# Side-chain substitutions in a minibinder against a Parcubacteria Hsp20 protein

The target is an Hsp20/alpha crystallin family protein from the Parcubacteria group.

Target sequence: MKLNIDKEEKSDKEPTEIGDEGEGQLTVDVYQTPDEIVVESTIAGVDKDNIDIDVTTESVTIRGERRREERIDESDYFYQECFWGKFSRSIILPQEIDPDKAHSSIKNGILTIHLPKIHRNKSRKIKIKDD

Starting minibinder sequence: GPDGRLPIWLVQAASPEEFQRLYEEWVRQTLARFPRARVRRVVERGGVVNVMLQDEDDPDIELFFLAEMERELARRIARELQQ

Computed backbone of the complex, before any changes:
Amino acid sequence: MKLNIDKEEKSDKEPTEIGDEGEGQLTVDVYQTPDEIVVESTIAGVDKDNIDIDVTTESVTIRGERRREERIDESDYFYQECFWGKFSRSIILPQEIDPDKAHSSIKNGILTIHLPKIHRNKSRKIKIKDD
Amino acid sequence: GPDGRLPIWLVQAASPEEFQRLYEEWVRQTLARFPRARVRRVVERGGVVNVMLQDEDDPDIELFFLAEMERELARRIARELQQ
Repeated sequence: MKLNIDKEEKSDKEPTEIGDEGEGQLTVDVYQTPDEIVVESTIAGVDKDNIDIDVTTESVTIRGERRREERIDESDYFYQECFWGKFSRSIILPQEIDPDKAHSSIKNGILTIHLPKIHRNKSRKIKIKDD
Repeated sequence: GPDGRLPIWLVQAASPEEFQRLYEEWVRQTLARFPRARVRRVVERGGVVNVMLQDEDDPDIELFFLAEMERELARRIARELQQ
């Protein structure tokens, strides 16, 4: 389908520097299974105690800080390309999830957030328990 | 399959042209895997356009494209897609 969108931009000008005001945007990958929405992010160099994850039925917000342990004068750098400091990401989820069943883990610098879907369009398998 | 994983496209679009390119690619790749998928829902919330395709043969297969952009652009795009 080809969109018929007016190519005239709004006359509004938005500052391009707002993203540099001390908080970076965390990049994420999102996928699903029949039972869950899963959010992954590479967060190498971030202590899990410096990550805060807020989950609602429709969203997840990740906030954290990648802290540099040493203070280094800016004049001593040849290159300074790594991101240090606070970061965040808010994601509006494509469908409802159950925040009470959400869980997360970090392994090898990868944060994984499991967001179980609320019961719709799902089947259940009933198991016979062993004694 | 045992993975049962389906990608959710989460993209950022700064322009109508960038949205169109990303959206068309998503539709193309999705229909290659699910040729009977059809658009079932288009909503806009908070500067995010959420497009859902649903497979005509298996309604449990729901495929999502989420595009983040300027809020007014998102509203305009959503209106166009909802027509």

Every structure and outcome described here comes from computational prediction, not from measurement.

## 1. E to D at position 68

The substitution of E to D at binder position 68 is strongly disfavored by the calculation. In the starting design, E68 extends from the fourth strand to form a salt bridge with target R89, whereas the variant cannot be placed reliably on the target. Aspartate keeps the negative charge but is one methylene shorter, which suggests that this pairing depends on reach as well as charge. The starting design remains the parent sequence.

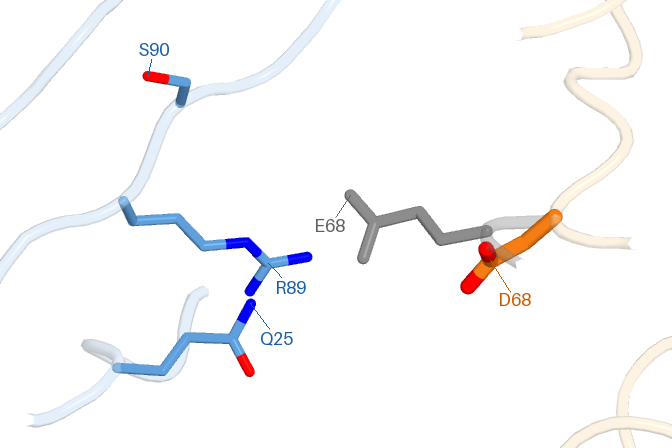
E to D at position 68, overlaid on the parent's pose, with the old side chain in gray, the new one in orange and target Q25, R89 and S90 in blue. Throughout, dashed lines are the polar contacts of just the one model drawn; the text counts only contacts that most of the models share.

## 2. F to I at position 19, L to M at position 81

A variant combining F to I at position 19 with L to M at position 81 underperforms in silico and is set aside. These binder residues lie in the first and second helices, respectively, and neither contacts the target consistently in the parent. The variant has no well-defined binding mode, a result that the parent's contacts do not explain.

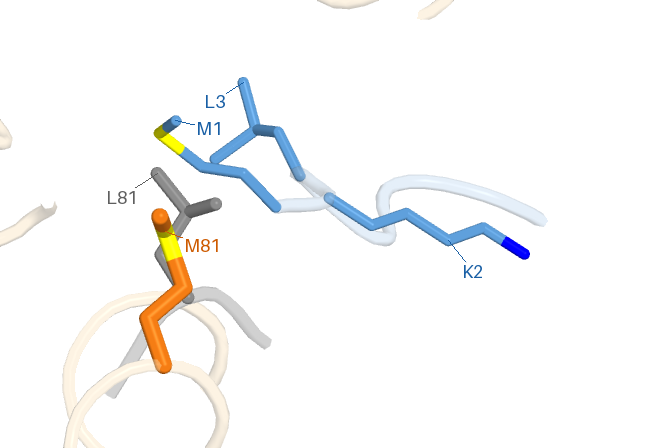
L to M at position 81, with target M1, K2 and L3.

## 3. V to T at position 43

Changing V to T at position 43 is computed to be favorable. The site is on the binder's second strand, where threonine preserves the beta-branched shape that suits a sheet while replacing a methyl group with a hydroxyl. Neither residue has a persistent partner on the target, so any benefit is presumably indirect. This variant becomes the parent sequence.

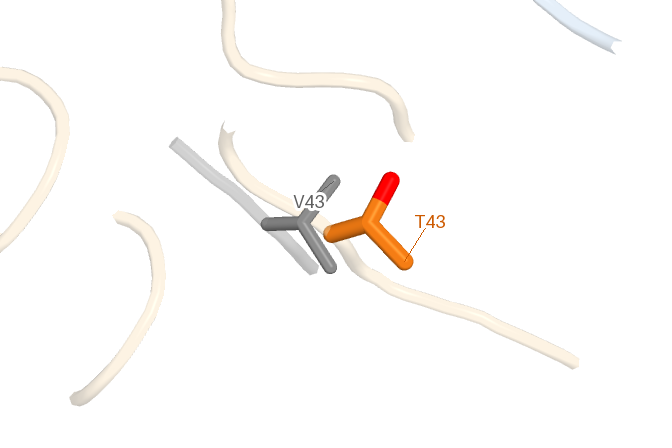
V to T at position 43, with no target residue near enough to be drawn.

## 4. L to S at position 63, F to M at position 64

The calculation strongly disfavors L to S at position 63 together with F to M at position 64, and neither is retained. On the parent's fourth strand, L63 only grazes target Q32, while the ring of F64 rests against target Q32, P94 and Q95. No dependable complex emerges for the variant. Flexible methionine may be a poor replacement for a flat ring, or serine may weaken the binder's own packing, but the two effects cannot be separated.

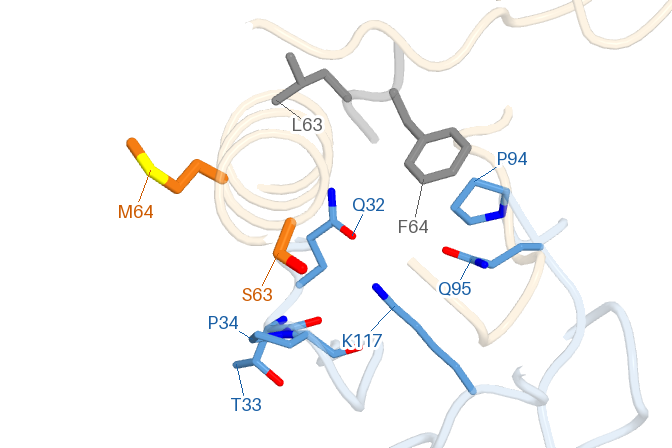
L to S at position 63 and F to M at position 64, overlaid on the parent's pose near target Q32, P94 and Q95.

## 5. D to V at position 3, D to R at position 60, L to V at position 66

With D to V at position 3, D to R at position 60 and L to V at position 66, the binder underperforms by a wide margin in silico. Both aspartates lie in binder loops, D3 brushing target P34 and D60 having no regular partner. Binder L66, on the fourth strand, lies against target P94. The variant's placement is uncertain. The shorter valine may fail to reach the proline, although the large shift in charge could also matter. The parent sequence is kept.

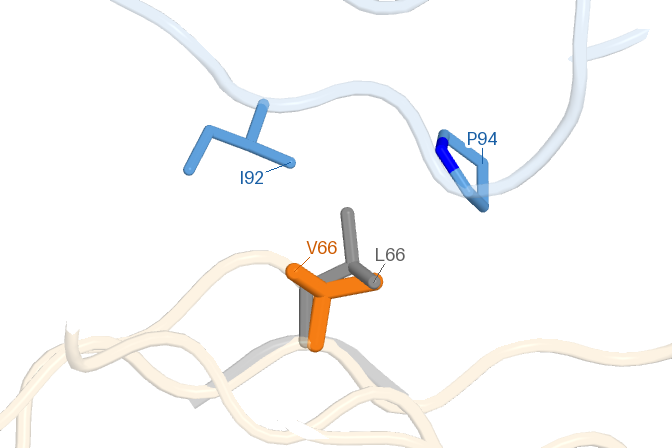
L to V at position 66, overlaid on the parent's pose beside target I92 and P94.

## 6. L to M at position 10

On its own, L to M at position 10 is computed to be highly unfavorable and is not adopted. Binder L10, on the first strand, makes only glancing contact with target V28, V30 and R89, yet the methionine variant has no reliable docking position. Such light contacts hardly account for so large an effect. One possibility is that branched leucine holds this part of the binder in shape better than a flexible, linear side chain does.

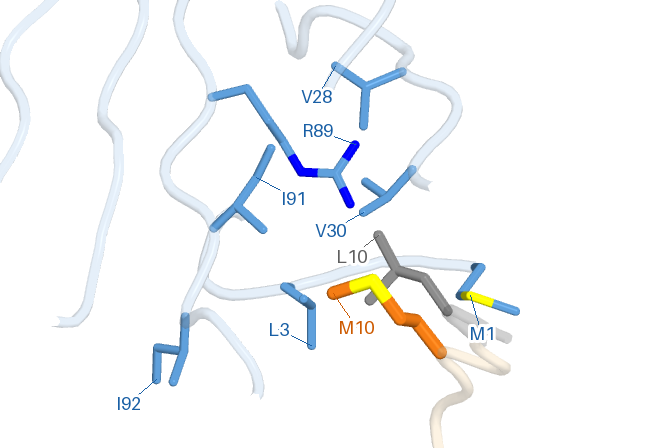
L to M at position 10, with target residues including V28, V30, R89 and I91.

## 7. I to V at position 8, N to W at position 50, E to N at position 62

The combination of I to V at position 8, N to W at position 50 and E to N at position 62 is heavily disfavored by the calculation, so the parent sequence stands. Binder I8, in a loop, pairs its backbone with that of target V30 and nestles against target V30, Y31 and Q32. Binder N50, on the third strand, touches target P94 and hydrogen-bonds to its backbone. On the fourth strand, the backbone of E62 bonds to target Q32.

The variant gives no trustworthy arrangement in which to follow these contacts. Lost nonpolar surface at position 8 and crowding by tryptophan at position 50 are both plausible causes, but no substitution is isolated.

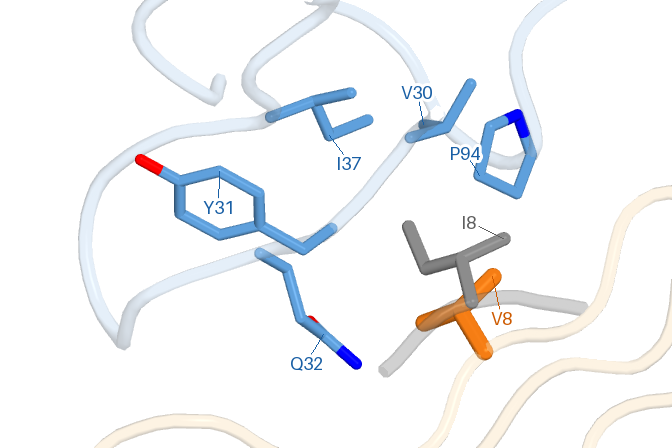
I to V at position 8, overlaid on the parent's pose near target V30, Y31, Q32 and I37.

## 8. V to A at position 42, F to W at position 64

Pairing V to A at position 42 with F to W at position 64 is computed to be unfavorable, and both are dropped. Position 42, on the binder's second strand, has no lasting target contact in either form. W64 still meets target P94 and Q95 but gives up the contact with target Q32, and the hydrogen bond from binder N50 to target P94 disappears. The larger indole ring may shift the local fit, though alanine could also weaken its own strand.

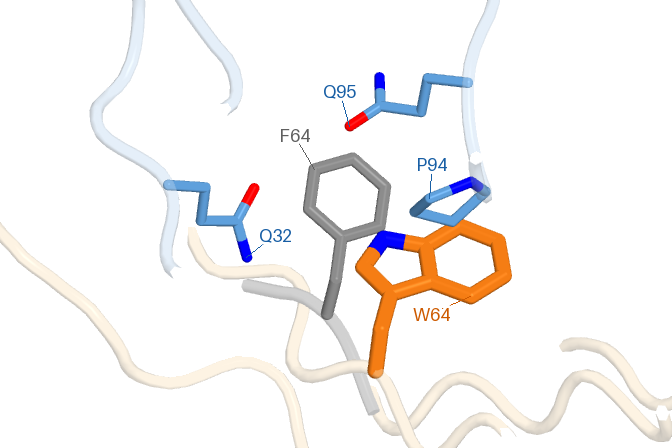
F to W at position 64, with target Q32, P94 and Q95.

## 9. I to P at position 8

The single substitution of I to P at position 8 underperforms severely in silico and is discarded. In the parent, I8 combines a main-chain hydrogen bond to target V30 with packing along target V30, Y31 and Q32. With proline, the prediction settles on no clear complex. Proline lacks an amide hydrogen, restricts the backbone and has less reach than isoleucine, so it probably disrupts both the strand-like pairing and the packing.

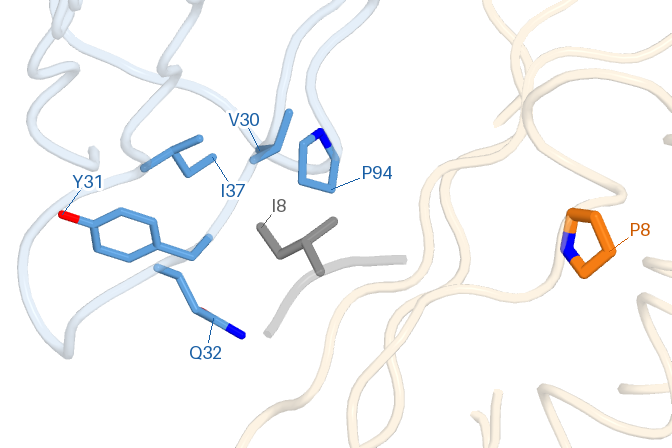
I to P at position 8, overlaid on the parent's pose near target V30, Y31, Q32 and I37.

## 10. R to M at position 5, L to M at position 10, P to Q at position 59

A variant carrying R to M at position 5, L to M at position 10 and P to Q at position 59 is strongly disfavored by the calculation. Of the parent's two loop residues, R5 lies against target Y31 and P59 has no consistent partner, while L10 skims target V28, V30 and R89. The variant's binding mode is unresolved. Because methionine at position 10 causes a large setback by itself, the result says little about the other two substitutions. The parent sequence is unchanged.

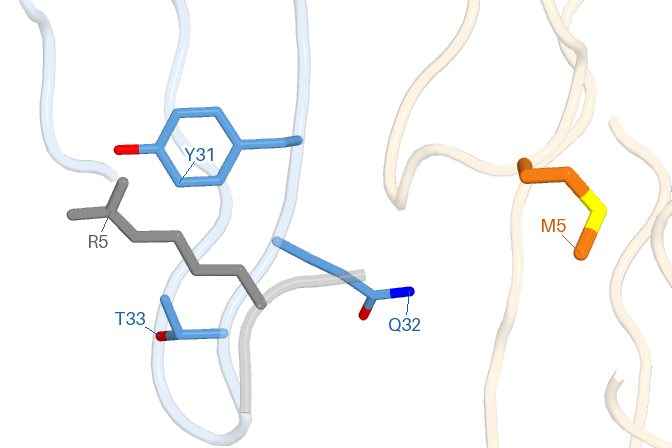
R to M at position 5, overlaid on the parent's pose beside target Y31, Q32 and T33.

## 11. G to L at position 4, R to K at position 5

Together, G to L at position 4 and R to K at position 5 are computed to be very unfavorable, and neither is carried forward. In the binder's N-terminal loop, G4 sits at the fringe of target Q32, T33 and P34, and R5 leans on target Y31. The variant cannot be positioned with confidence. Lysine retains the charge but lacks the flat guanidinium group that suits an aromatic neighbor, which may matter here. Leucine could equally disturb the loop.

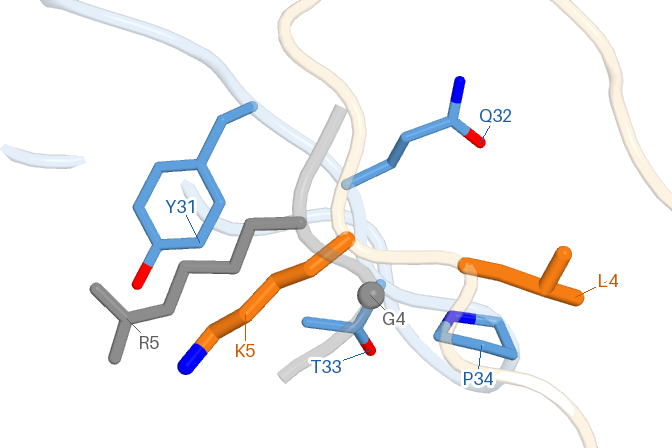
G to L at position 4 and R to K at position 5, overlaid on the parent's pose near target Y31, Q32, T33 and P34.

## 12. G to E at position 4, G to R at position 46

With G to E at position 4 and G to R at position 46, the binder outperforms the parent by a wide margin in silico. Both sites lie in binder loops. E4, like the glycine before it, only brushes target Q32, T33 and P34. At position 46, marginal contact with target I92 becomes definite packing, for which arginine's long aliphatic stem is well suited. This is the more visible explanation, although neither substitution is tested alone. Both enter the parent sequence.

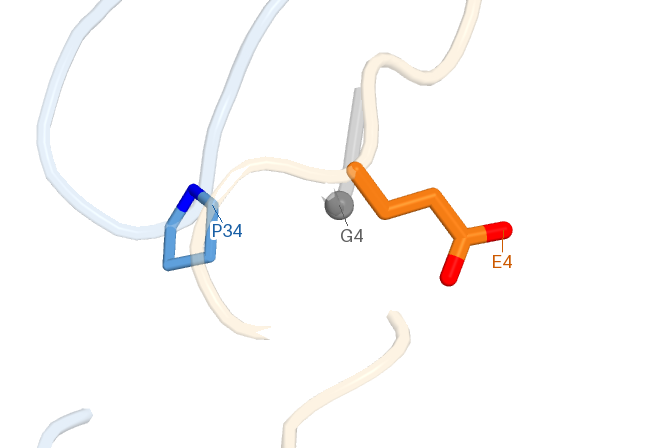
G to E at position 4, with target P34.

## 13. F to Y at position 64

Changing F to Y at position 64 is essentially neutral in the calculation. Binder F64 contacts target Q32, P94 and Q95. Tyrosine stays against the proline and forms a hydrogen bond to target Q95, but no longer packs against either glutamine. The polar gain appears roughly to offset the lost packing, and the parent sequence keeps phenylalanine.

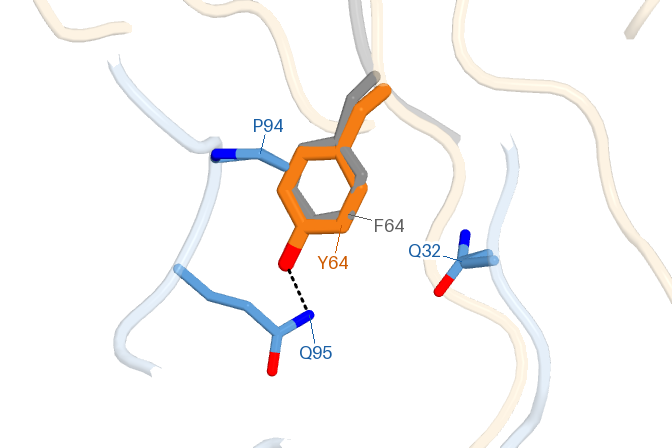
F to Y at position 64, with target Q32, P94 and Q95.

## 14. R to Y at position 45, F to L at position 64, L to S at position 66

The calculation heavily disfavors R to Y at position 45 combined with F to L at position 64 and L to S at position 66. In the parent, R45 on the second strand forms a salt bridge with target E58, while F64 and L66 both cover target P94. The variant yields no credible bound structure and is set aside. It removes a positive charge, the ring at position 64 and a nonpolar side chain at once, and any of these losses could contribute.

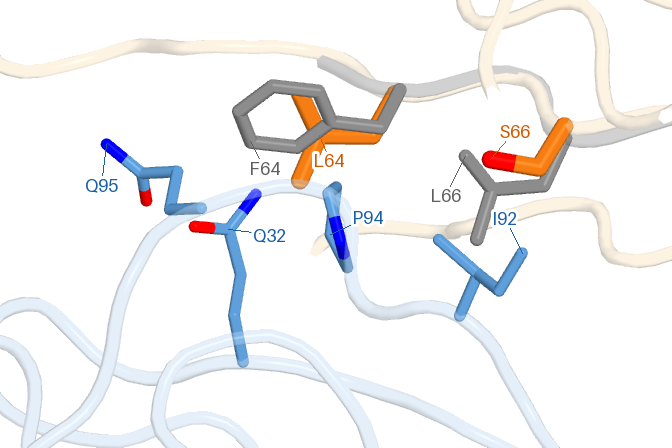
F to L at position 64 and L to S at position 66, overlaid on the parent's pose near target Q32, I92, P94 and Q95.

## 15. L to I at position 6, N to F at position 50, E to A at position 72

The combination of L to I at position 6, N to F at position 50 and E to A at position 72 is favored by the calculation, and all three join the parent sequence. Binder I6 preserves the main-chain hydrogen bond to target Q32, though not leucine's packing there. F50 gives up asparagine's hydrogen bond to target P94 and lies across both target I92 and P94. Position 72, in the second helix, stays without a regular partner.

Elsewhere, binder I8 gains contact with target I37 and binder L10 settles against target V30, while binder V48 loses target I92. Fuller coverage of nonpolar surface plausibly outweighs the lost hydrogen bond, but the credit belongs to the substitutions as a group.

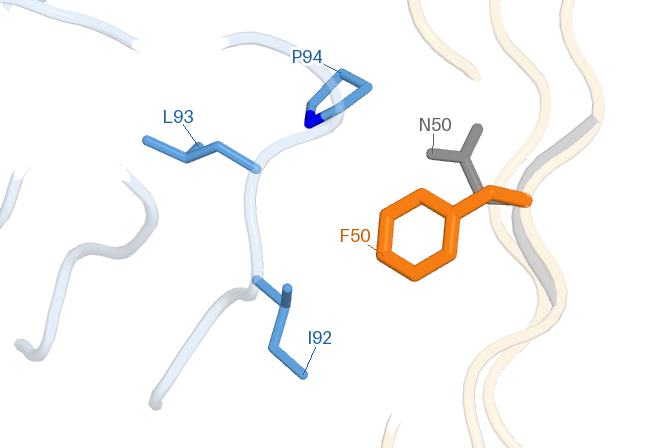
N to F at position 50, with the earlier binder overlaid on the new pose beside target I92, L93 and P94.

## 16. R to L at position 5, I to Y at position 6, R to H at position 76

A variant with R to L at position 5, I to Y at position 6 and R to H at position 76 greatly underperforms in silico and is not kept. The binder loop remains engaged: L5 touches target T33 as well as Y31, and Y6 keeps the backbone bond to target Q32. The clearest loss is in the second helix, where R76 rests on target I5 and forms a salt bridge with target E9. Histidine, shorter and mostly uncharged, maintains neither interaction. This may explain the decline, although the loop substitutions could share in it.

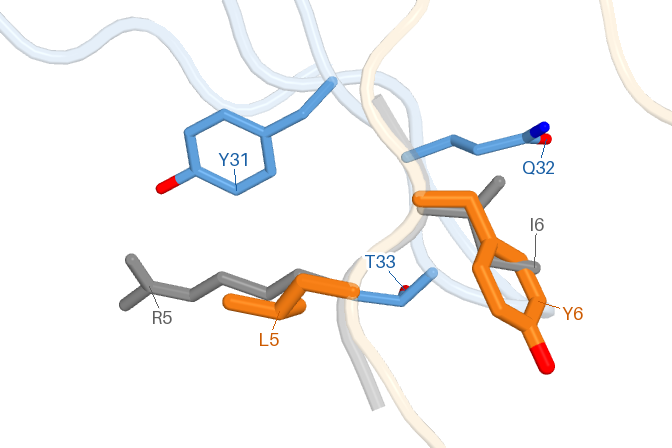
R to L at position 5 and I to Y at position 6, with target Y31, Q32 and T33.

## 17. F to I at position 64, E to N at position 70

Combining F to I at position 64 with E to N at position 70 is computed to be highly unfavorable, leaving the parent sequence in place. Binder I64 still reaches target P94 but not Q32 or Q95. Binder I8 and L10 lose their packing with target I37 and V30, respectively, and binder E62 loses a hydrogen bond to target Q95.

There are also gains. Loop position 70, previously unengaged, now touches and hydrogen-bonds to target E14, and binder F50 reaches target L93. These apparently do not compensate, which is consistent with a need for a ring at position 64, although that substitution is not isolated.

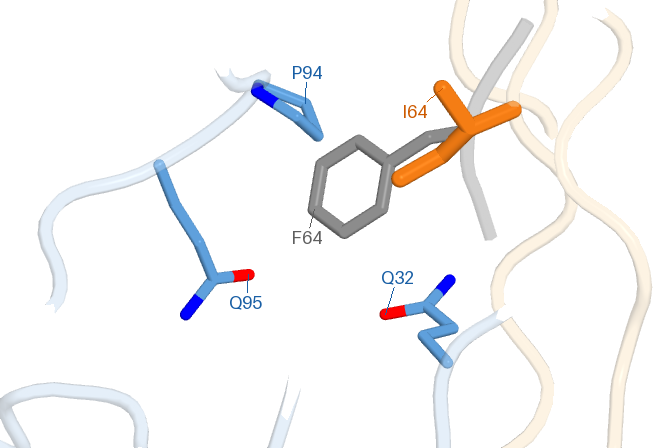
F to I at position 64, with target Q32, P94 and Q95.

## The final design

The best design is variant 15, which far outperforms the starting sequence in silico. It carries G to E at position 4, L to I at position 6, V to T at position 43, G to R at position 46, N to F at position 50 and E to A at position 72.

Final sequence: GPDERIPIWLVQAASPEEFQRLYEEWVRQTLARFPRARVRRVTERRGVVFVMLQDEDDPDIELFFLAEMERALARRIARELQQ

Its interface is predicted with confidence and includes the target's N-terminal segment, which lies along the binder's helices. Binder F19, I77 and E80 meet target L3; binder P16, R76 and I77 meet target I5; and binder L81 meets target M1. In hindsight, the contacts of F19 and L81 offer a possible explanation for variant 2.

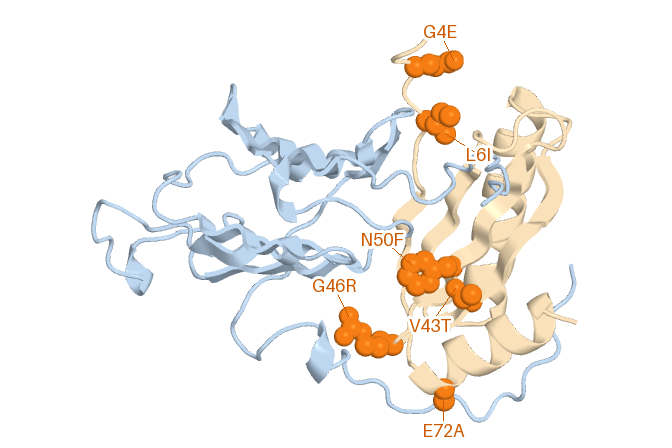
The whole final complex, with the target in pale blue, the binder in pale orange and side chains that differ from the start as orange spheres.

## What this target wants from a binder

The predictions favor nonpolar coverage of target I92 and P94, supplied here by binder R46, F50, F64 and L66. Position 64 does best with phenylalanine or tyrosine. Variants with tryptophan or a non-aromatic residue there all fall behind, though each carries other substitutions.

They also favor backbone pairing of binder positions 6 and 8 with target Q32 and V30, supported by isoleucine at position 8, leucine at position 10 and arginine at position 5. Around these contacts, the preferred designs keep long charged side chains that pair binder E68 with target R89, binder R45 with target E58 and binder R76 with target E9.

The clearest things to avoid, each tested alone, are proline at position 8, methionine at position 10 and aspartate at position 68. As the last two show, preserving hydrophobicity or charge is not enough to preserve predicted binding, which also appears to depend on side-chain shape and length.